The binder covers a mostly helical surface of a winged helix-turn-helix transcriptional regulator from Actinomycetes, where leucine, isoleucine and valine side chains lie alongside polar and charged ones.

Target sequence: MSGLSTAVRVRILAHLLDSPATVTELTQDLGLSQAAVSNHLRILRHLNLAKGTREGKNVVYSLPDNHVRTMISEIFEHIQHEDDDFQ

Starting minibinder, 86 residues: MSAAEFRRRARRLLREMRRYYRRHRDQFNDVARELLDDAQDALDAPPSDENSNRAFDLLFDLLLLMAVAASEGSRELLRMFRELMQ

In silico complex, binder last:
Amino acid sequence: MSGLSTAVRVRILAHLLDSPATVTELTQDLGLSQAAVSNHLRILRHLNLAKGTREGKNVVYSLPDNHVRTMISEIFEHIQHEDDDFQ
Amino acid sequence: MSAAEFRRRARRLLREMRRYYRRHRDQFNDVARELLDDAQDALDAPPSDENSNRAFDLLFDLLLLMAVAASEGSRELLRMFRELMQ
């Protein structure tokens, strides 16, 4: 069970686990408007789950540090698995 | 899982998140409290798919924020969130 906002933010975080990305790259990956992706990134930055780094004329978004990466990766693994270890 | 069982589990998780917040208050900014209040409002609203989905979204954002901000003790919150998904 998840809402539309969570699904989008999960997909953004999953992309950032794999590689940093610009808004354009995320819109292409997610099939959403640039405005919608930018708004979700603003929320993730507010939650301290993403950071933007200026590279020339573009802002490249990434996970803020390895602690965040580890925690997000662990959460996603638990969500994706039918995890018998927790039964 | 029934809507009633979902709401019971969600309320239990929210109570534990409030305890976690109070224990680690110096590690959180105003965002955590805003999300706690919003999640409470969603659960206090009349039961509906919309309000349940909103509560789920807010609890997920809280889980991420709390696990990142204060990793010690956050595994219990993750376990409880996992139960919410079943």

The binder meets this surface mainly with its third and fourth helices. All structures and binding outcomes here are computed predictions, not measurements.

## Mutant 1: L65Y

Problem: Leu65, in the binder's third helix, only grazes target Leu47. Would L65Y strengthen the binder's grip?

Solution: Yes, predicted binding improves, and the substitution is carried forward. Tyr65 rests against Leu47, probably because its larger ring reaches further. Elsewhere, binder Val68 gains contact with target Ile72, and binder Phe81 with target Ile75 and Ile79, while binder Arg82 loses a hydrogen bond to the backbone of target His78.

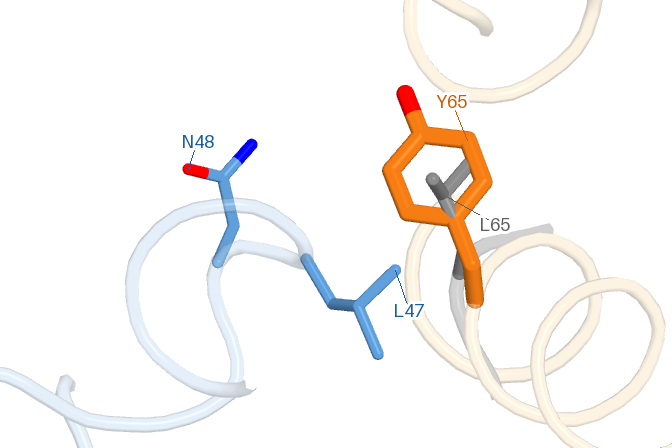
L65Y beside target Leu47 and Asn48, with the old side chain gray, the new one orange and target residues blue. Only one of the repeated predictions is pictured each time, with dashes for its possible hydrogen bonds; only those that persist from model to model count as bonds in the text.

## Mutant 2: A67V

Problem: Ala67, in the binder's third helix, lies against target Ile75. Would dropping A67V from the panel mean missing a better binder?

Solution: No, it is predicted to bind about the same and is not kept. Val67 still meets Ile75, but binder Leu64 loses target Ile72 and binder Phe81 loses Ile75. The extra bulk seems tolerated without helping.

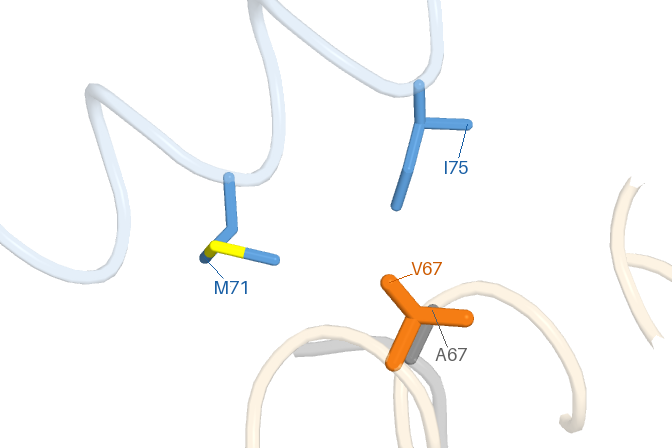
A67V with target Met71 and Ile75.

## Mutant 3: Y20F

Problem: Tyr20, in the binder's first helix, makes no lasting contact with the target. If built, would Y20F beat the best design so far?

Solution: Probably not; they are even in the predictions, so Tyr20 stays. Phe20 has no consistent target contact either, and other contacts come and go. Removing a hydroxyl outside the interface apparently matters little.

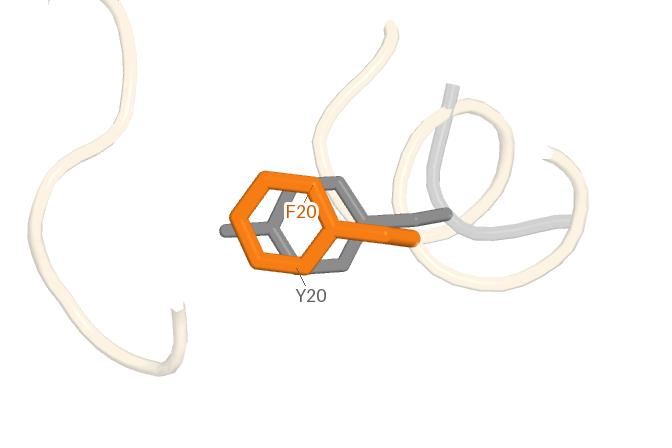
Y20F, with no target residue near enough to draw.

## Mutant 4: Y65R

Problem: Binder Tyr65 rests against target Leu47. Does Y65R cost anything in binding?

Solution: Yes, predicted binding falls sharply, and Tyr65 stays. The mutant cannot be placed reliably on the target, so its contacts are unknown. A charged side chain is plausibly a poor partner for nonpolar Leu47.

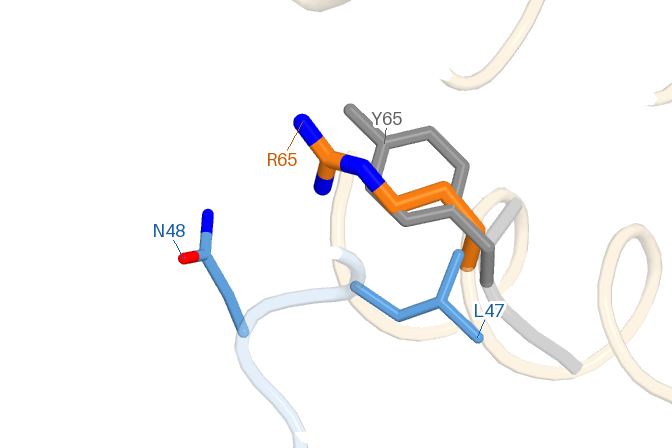
Y65R with target Leu47 and Asn48.

## Mutant 5: Y65Q

Problem: Y65Q replaces the same binder ring, which touches target Leu47, with a neutral amide. Is binding lower or higher?

Solution: Much lower in the prediction, again without a trustworthy bound arrangement, so Tyr65 stays. Charge alone cannot explain both losses. Leucine and tyrosine each outperform arginine and glutamine, suggesting that this position needs hydrophobic surface.

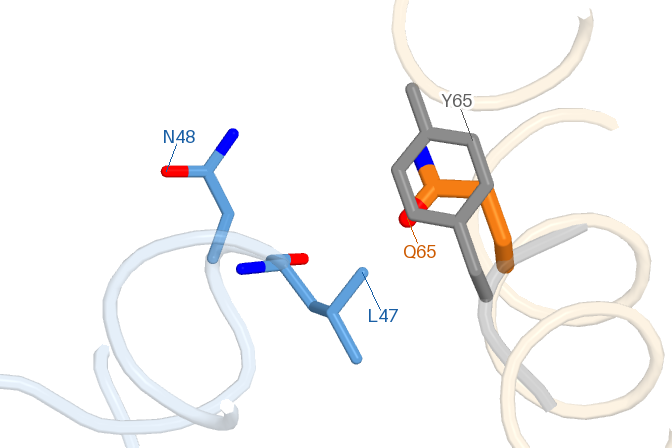
Y65Q with target Leu47 and Asn48.

## Mutant 6: L78P

Problem: Leu78, in the binder's fourth helix, sits against target Ile75. Would L78P tighten the grip?

Solution: No, the modelled grip weakens, and Leu78 stays. Pro78 maintains no contact with the target. Proline also lacks the backbone amide hydrogen that helices use for hydrogen bonding, so it may distort this one.

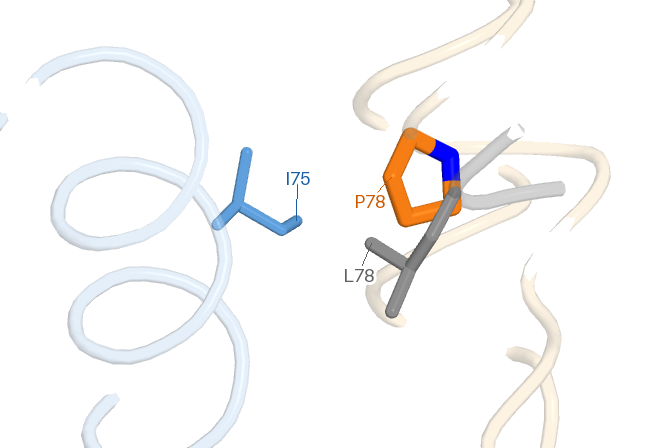
L78P with target Ile75.

## Mutant 7: F60H

Problem: Phe60, in the binder's third helix, contacts target Thr6, Val10 and Ile79. Would leaving out F60H mean overlooking a better binder?

Solution: No, it can go; predicted binding declines. His60 keeps only Thr6, and binder Met85 also loses target Ile79. The smaller, more polar ring probably covers this largely nonpolar patch less well.

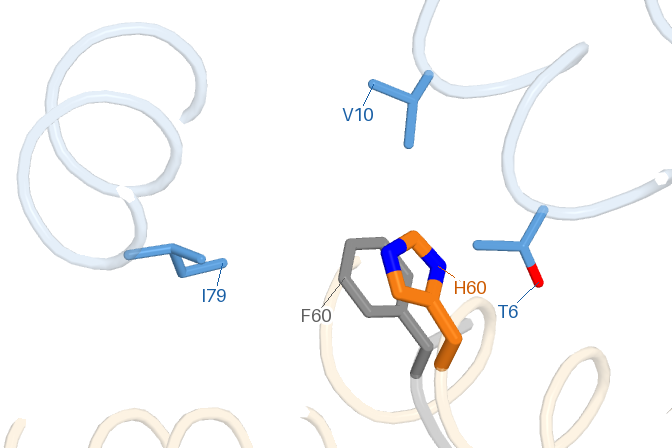
F60H with target Thr6, Val10 and Ile79.

## Mutant 8: F81I

Problem: Phe81, in the binder's fourth helix, touches target Ile75 and Ile79. Would the F81I mutant outdo the best design so far?

Solution: Most likely, yes; computed binding improves, and F81I is carried forward with L65Y. Ile81 touches only Ile79, while binder Asp57 gains a hydrogen bond to the backbone of target Thr6. A smaller hydrophobic side chain may let the binder settle better, though the local contacts alone do not explain the gain.

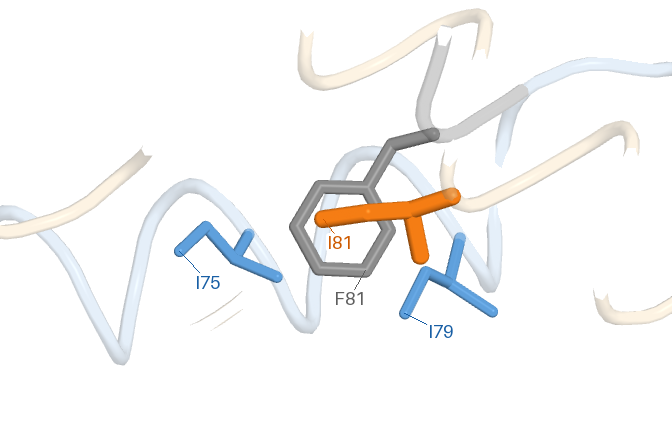
F81I with target Ile75 and Ile79.

## Mutant 9: A67G

Problem: The methyl group of binder Ala67 meets target Ile75. Is there a binding cost to A67G?

Solution: Yes, predicted binding weakens, and Ala67 stays. Gly67 merely brushes target Met71 and Ile75. The likely reasons are the loss of a small hydrophobic contact and glycine's tendency to loosen helices.

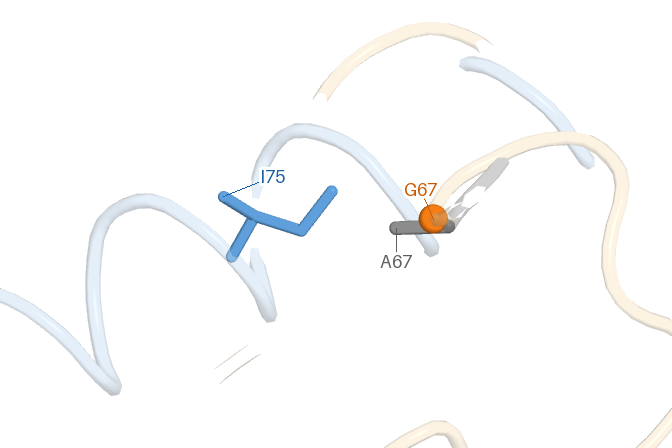
A67G with target Ile75.

## Mutant 10: F28L

Problem: Phe28 lies in a binder loop and has no persistent target contact. Is binding lower or higher after F28L?

Solution: Lower, as modelled, so Phe28 stays. Leu28 does not engage the target either, but binder Arg82 loses its packing against target Glu82. Phe28 may support the binder's own shape; its target contacts offer no explanation.

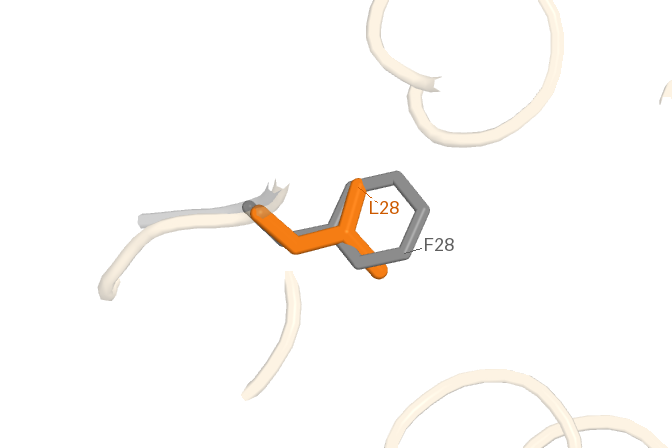
F28L, with no target residue near enough to draw.

## Mutant 11: A67V

Problem: With Ile81 now in the binder, its Ala67 still touches target Ile75. Would A67V strengthen the grip in this setting?

Solution: No, predicted binding stays roughly where it is, and Ala67 remains. Val67 keeps Ile75, while binder Leu64 and Val68 both lose target Ile72. Given the glycine result, one methyl group appears to be useful and sufficient.

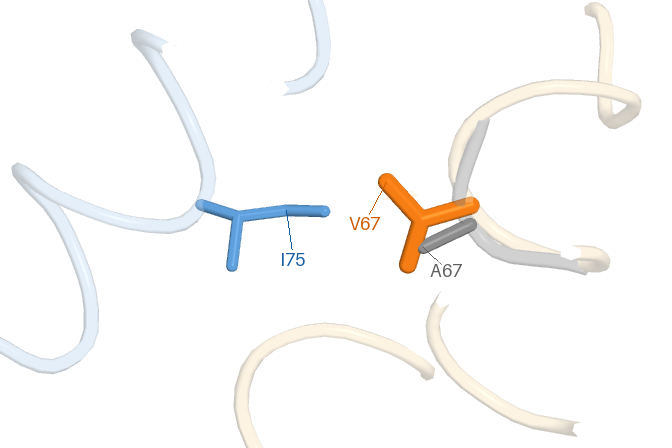
A67V with target Ile75.

## Mutant 12: F60V

Problem: Binder Phe60 now lies against target Thr6 and Val10. Would skipping F60V mean missing a better binder?

Solution: No, predicted binding drops steeply, and Phe60 stays. Val60 scarcely reaches Val10. Binder Asp57 loses its bond to the Thr6 backbone, and binder Leu64 loses target Leu49 and Ile72. Hydrophobicity without the ring's reach seems inadequate.

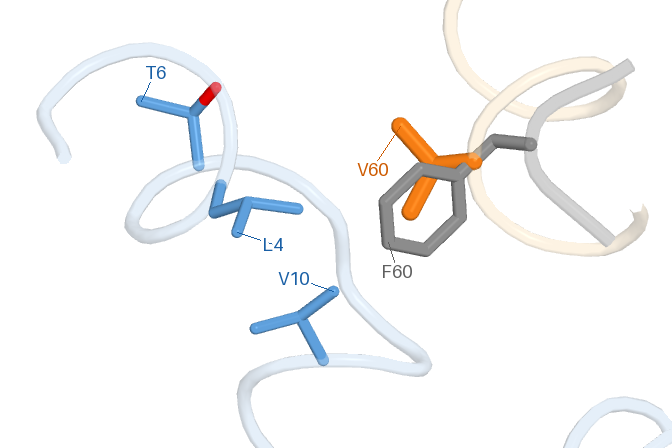
F60V with target Leu4, Thr6 and Val10.

## Mutant 13: V31T

Problem: Val31, in the binder's second helix, contacts target His46. If built, would V31T beat the best design so far?

Solution: Probably not; the two are predicted to be level, and Val31 stays. Thr31 only skims target His46 and Leu47, and binder Arg82 loses its packing against target Glu82. Threonine's similar shape may explain why the added hydroxyl is tolerated.

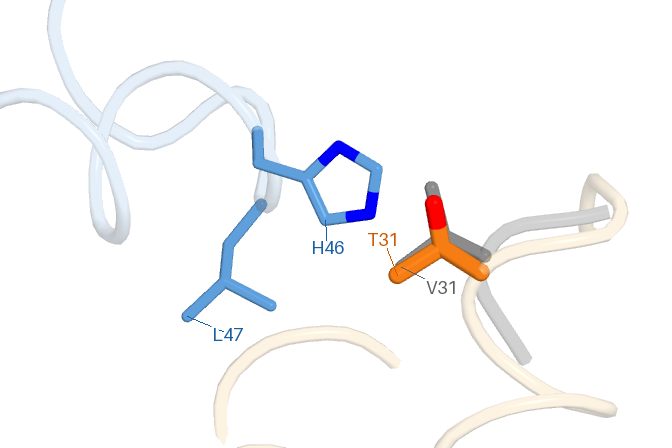
V31T with target His46 and Leu47.

## Mutant 14: F60A

Problem: F60A removes the binder ring that covers target Thr6 and Val10. Does it cost any binding?

Solution: Yes, the predicted loss is large, and Phe60 stays. Ala60 touches only Thr6, while binder Phe56 loses Thr6 and binder Leu64 loses target Ile72. All three replacements here weaken or lose the Val10 contact, pointing to a need for a large nonpolar side chain.

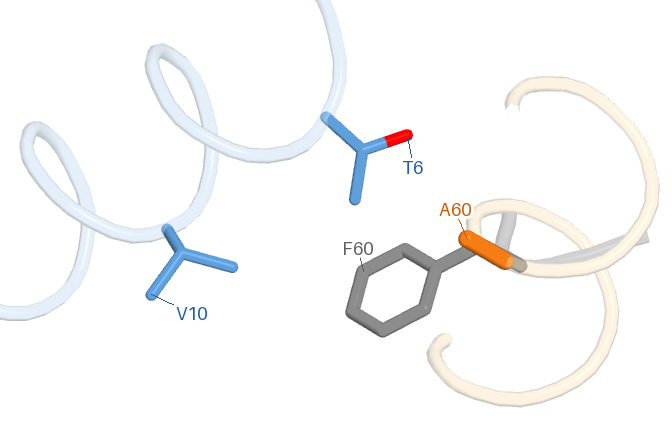
F60A with target Thr6 and Val10.

## Mutant 15: L78I

Problem: Binder Leu78 now contacts target Ile75 and His78. Is binding lower or higher after L78I?

Solution: Neither; it is computed to be essentially the same, so Leu78 stays. Ile78 keeps both contacts and adds target Glu74. Unlike proline, isoleucine seems to supply the packing this position needs, and the extra contact brings no evident benefit.

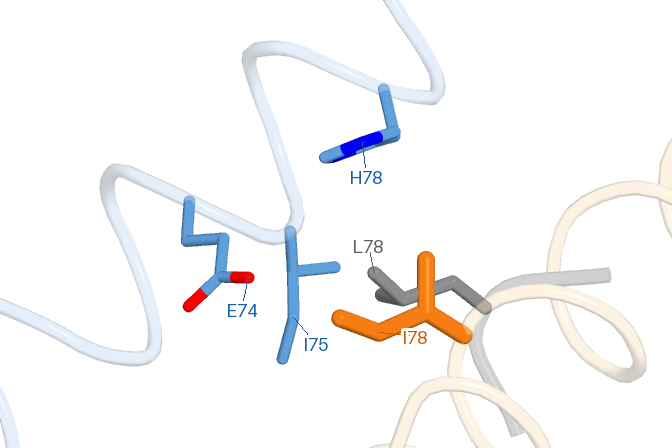
L78I with target Glu74, Ile75 and His78.

## Mutant 16: D57V

Problem: Asp57, in the binder's third helix, touches target Ser5 and hydrogen-bonds to the backbone and side chain of target Thr6. Would D57V strengthen the grip?

Solution: No, the predicted grip is far weaker, and Asp57 stays. Val57 makes only glancing contact with target Ser5, Thr6 and Arg9, although binder Asn53 picks up target Ser2. The likely cause is that valine's side chain cannot form hydrogen bonds.

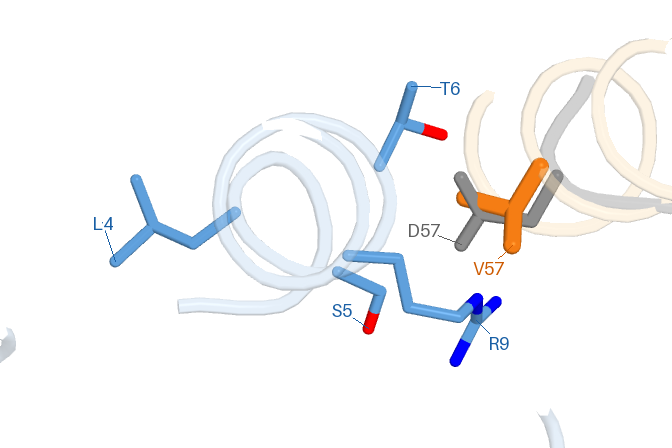
D57V with target Leu4, Ser5, Thr6 and Arg9.

## Mutant 17: R82L

Problem: Arg82, in the binder's fourth helix, lies against target Glu82 and forms salt bridges with it and target Asp83. Would discarding R82L mean losing a better binder?

Solution: No, expected binding declines, and Arg82 stays. Leu82 meets target His78 and Ile79 instead. Binder Leu64, Val68 and Ile81 lose target Ile75, Ile72 and Ile79, respectively. The new packing apparently cannot replace these contacts and the charge pairing.

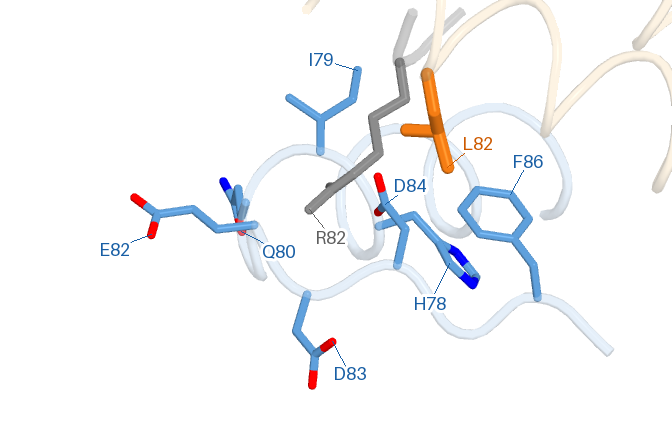
R82L with nearby target residues, including His78, Ile79, Glu82 and Asp83.

## What this target wants

The best design overall is mutant 8, which carries L65Y and F81I. It is predicted to bind far better than the starting design, and its interface is modelled with confidence.

Final sequence: MSAAEFRRRARRLLREMRRYYRRHRDQFNDVARELLDDAQDALDAPPSDENSNRAFDLLFDLLLYMAVAASEGSRELLRMIRELMQ

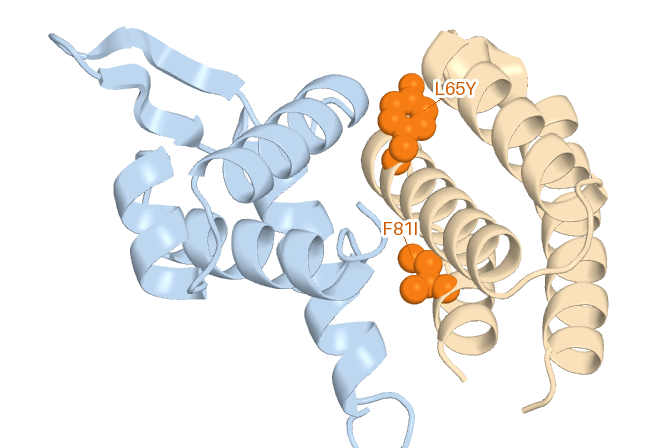
The final complex, with the target pale blue, the binder pale orange and the side chains changed by L65Y and F81I as orange spheres.

The predictions favor a hydrophobic face on the binder's third and fourth helices, sized to each site. Large rings suit binder position 60, against target Thr6 and Val10, and position 65, against target Leu47. Near target Ile75, alanine suffices at binder position 67, and leucine or isoleucine serves at 78. Isoleucine is preferred to phenylalanine at binder position 81, beside target Ile79. Binder Leu64, Val68 and Met85 complete this face, though no mutant tests them.

The predictions also favor matched polar partners: binder Asp57 hydrogen-bonded to target Thr6, and binder Arg82 paired with target Glu82 and Asp83. Binder Asp61 adds an untested salt bridge to target Arg9.

In the binder, they disfavor arginine or glutamine at 65, smaller side chains at 60, nonpolar replacements at 57 and 82, glycine at 67, proline at 78, and leucine at 28, even though that loop position has no lasting contact with the target.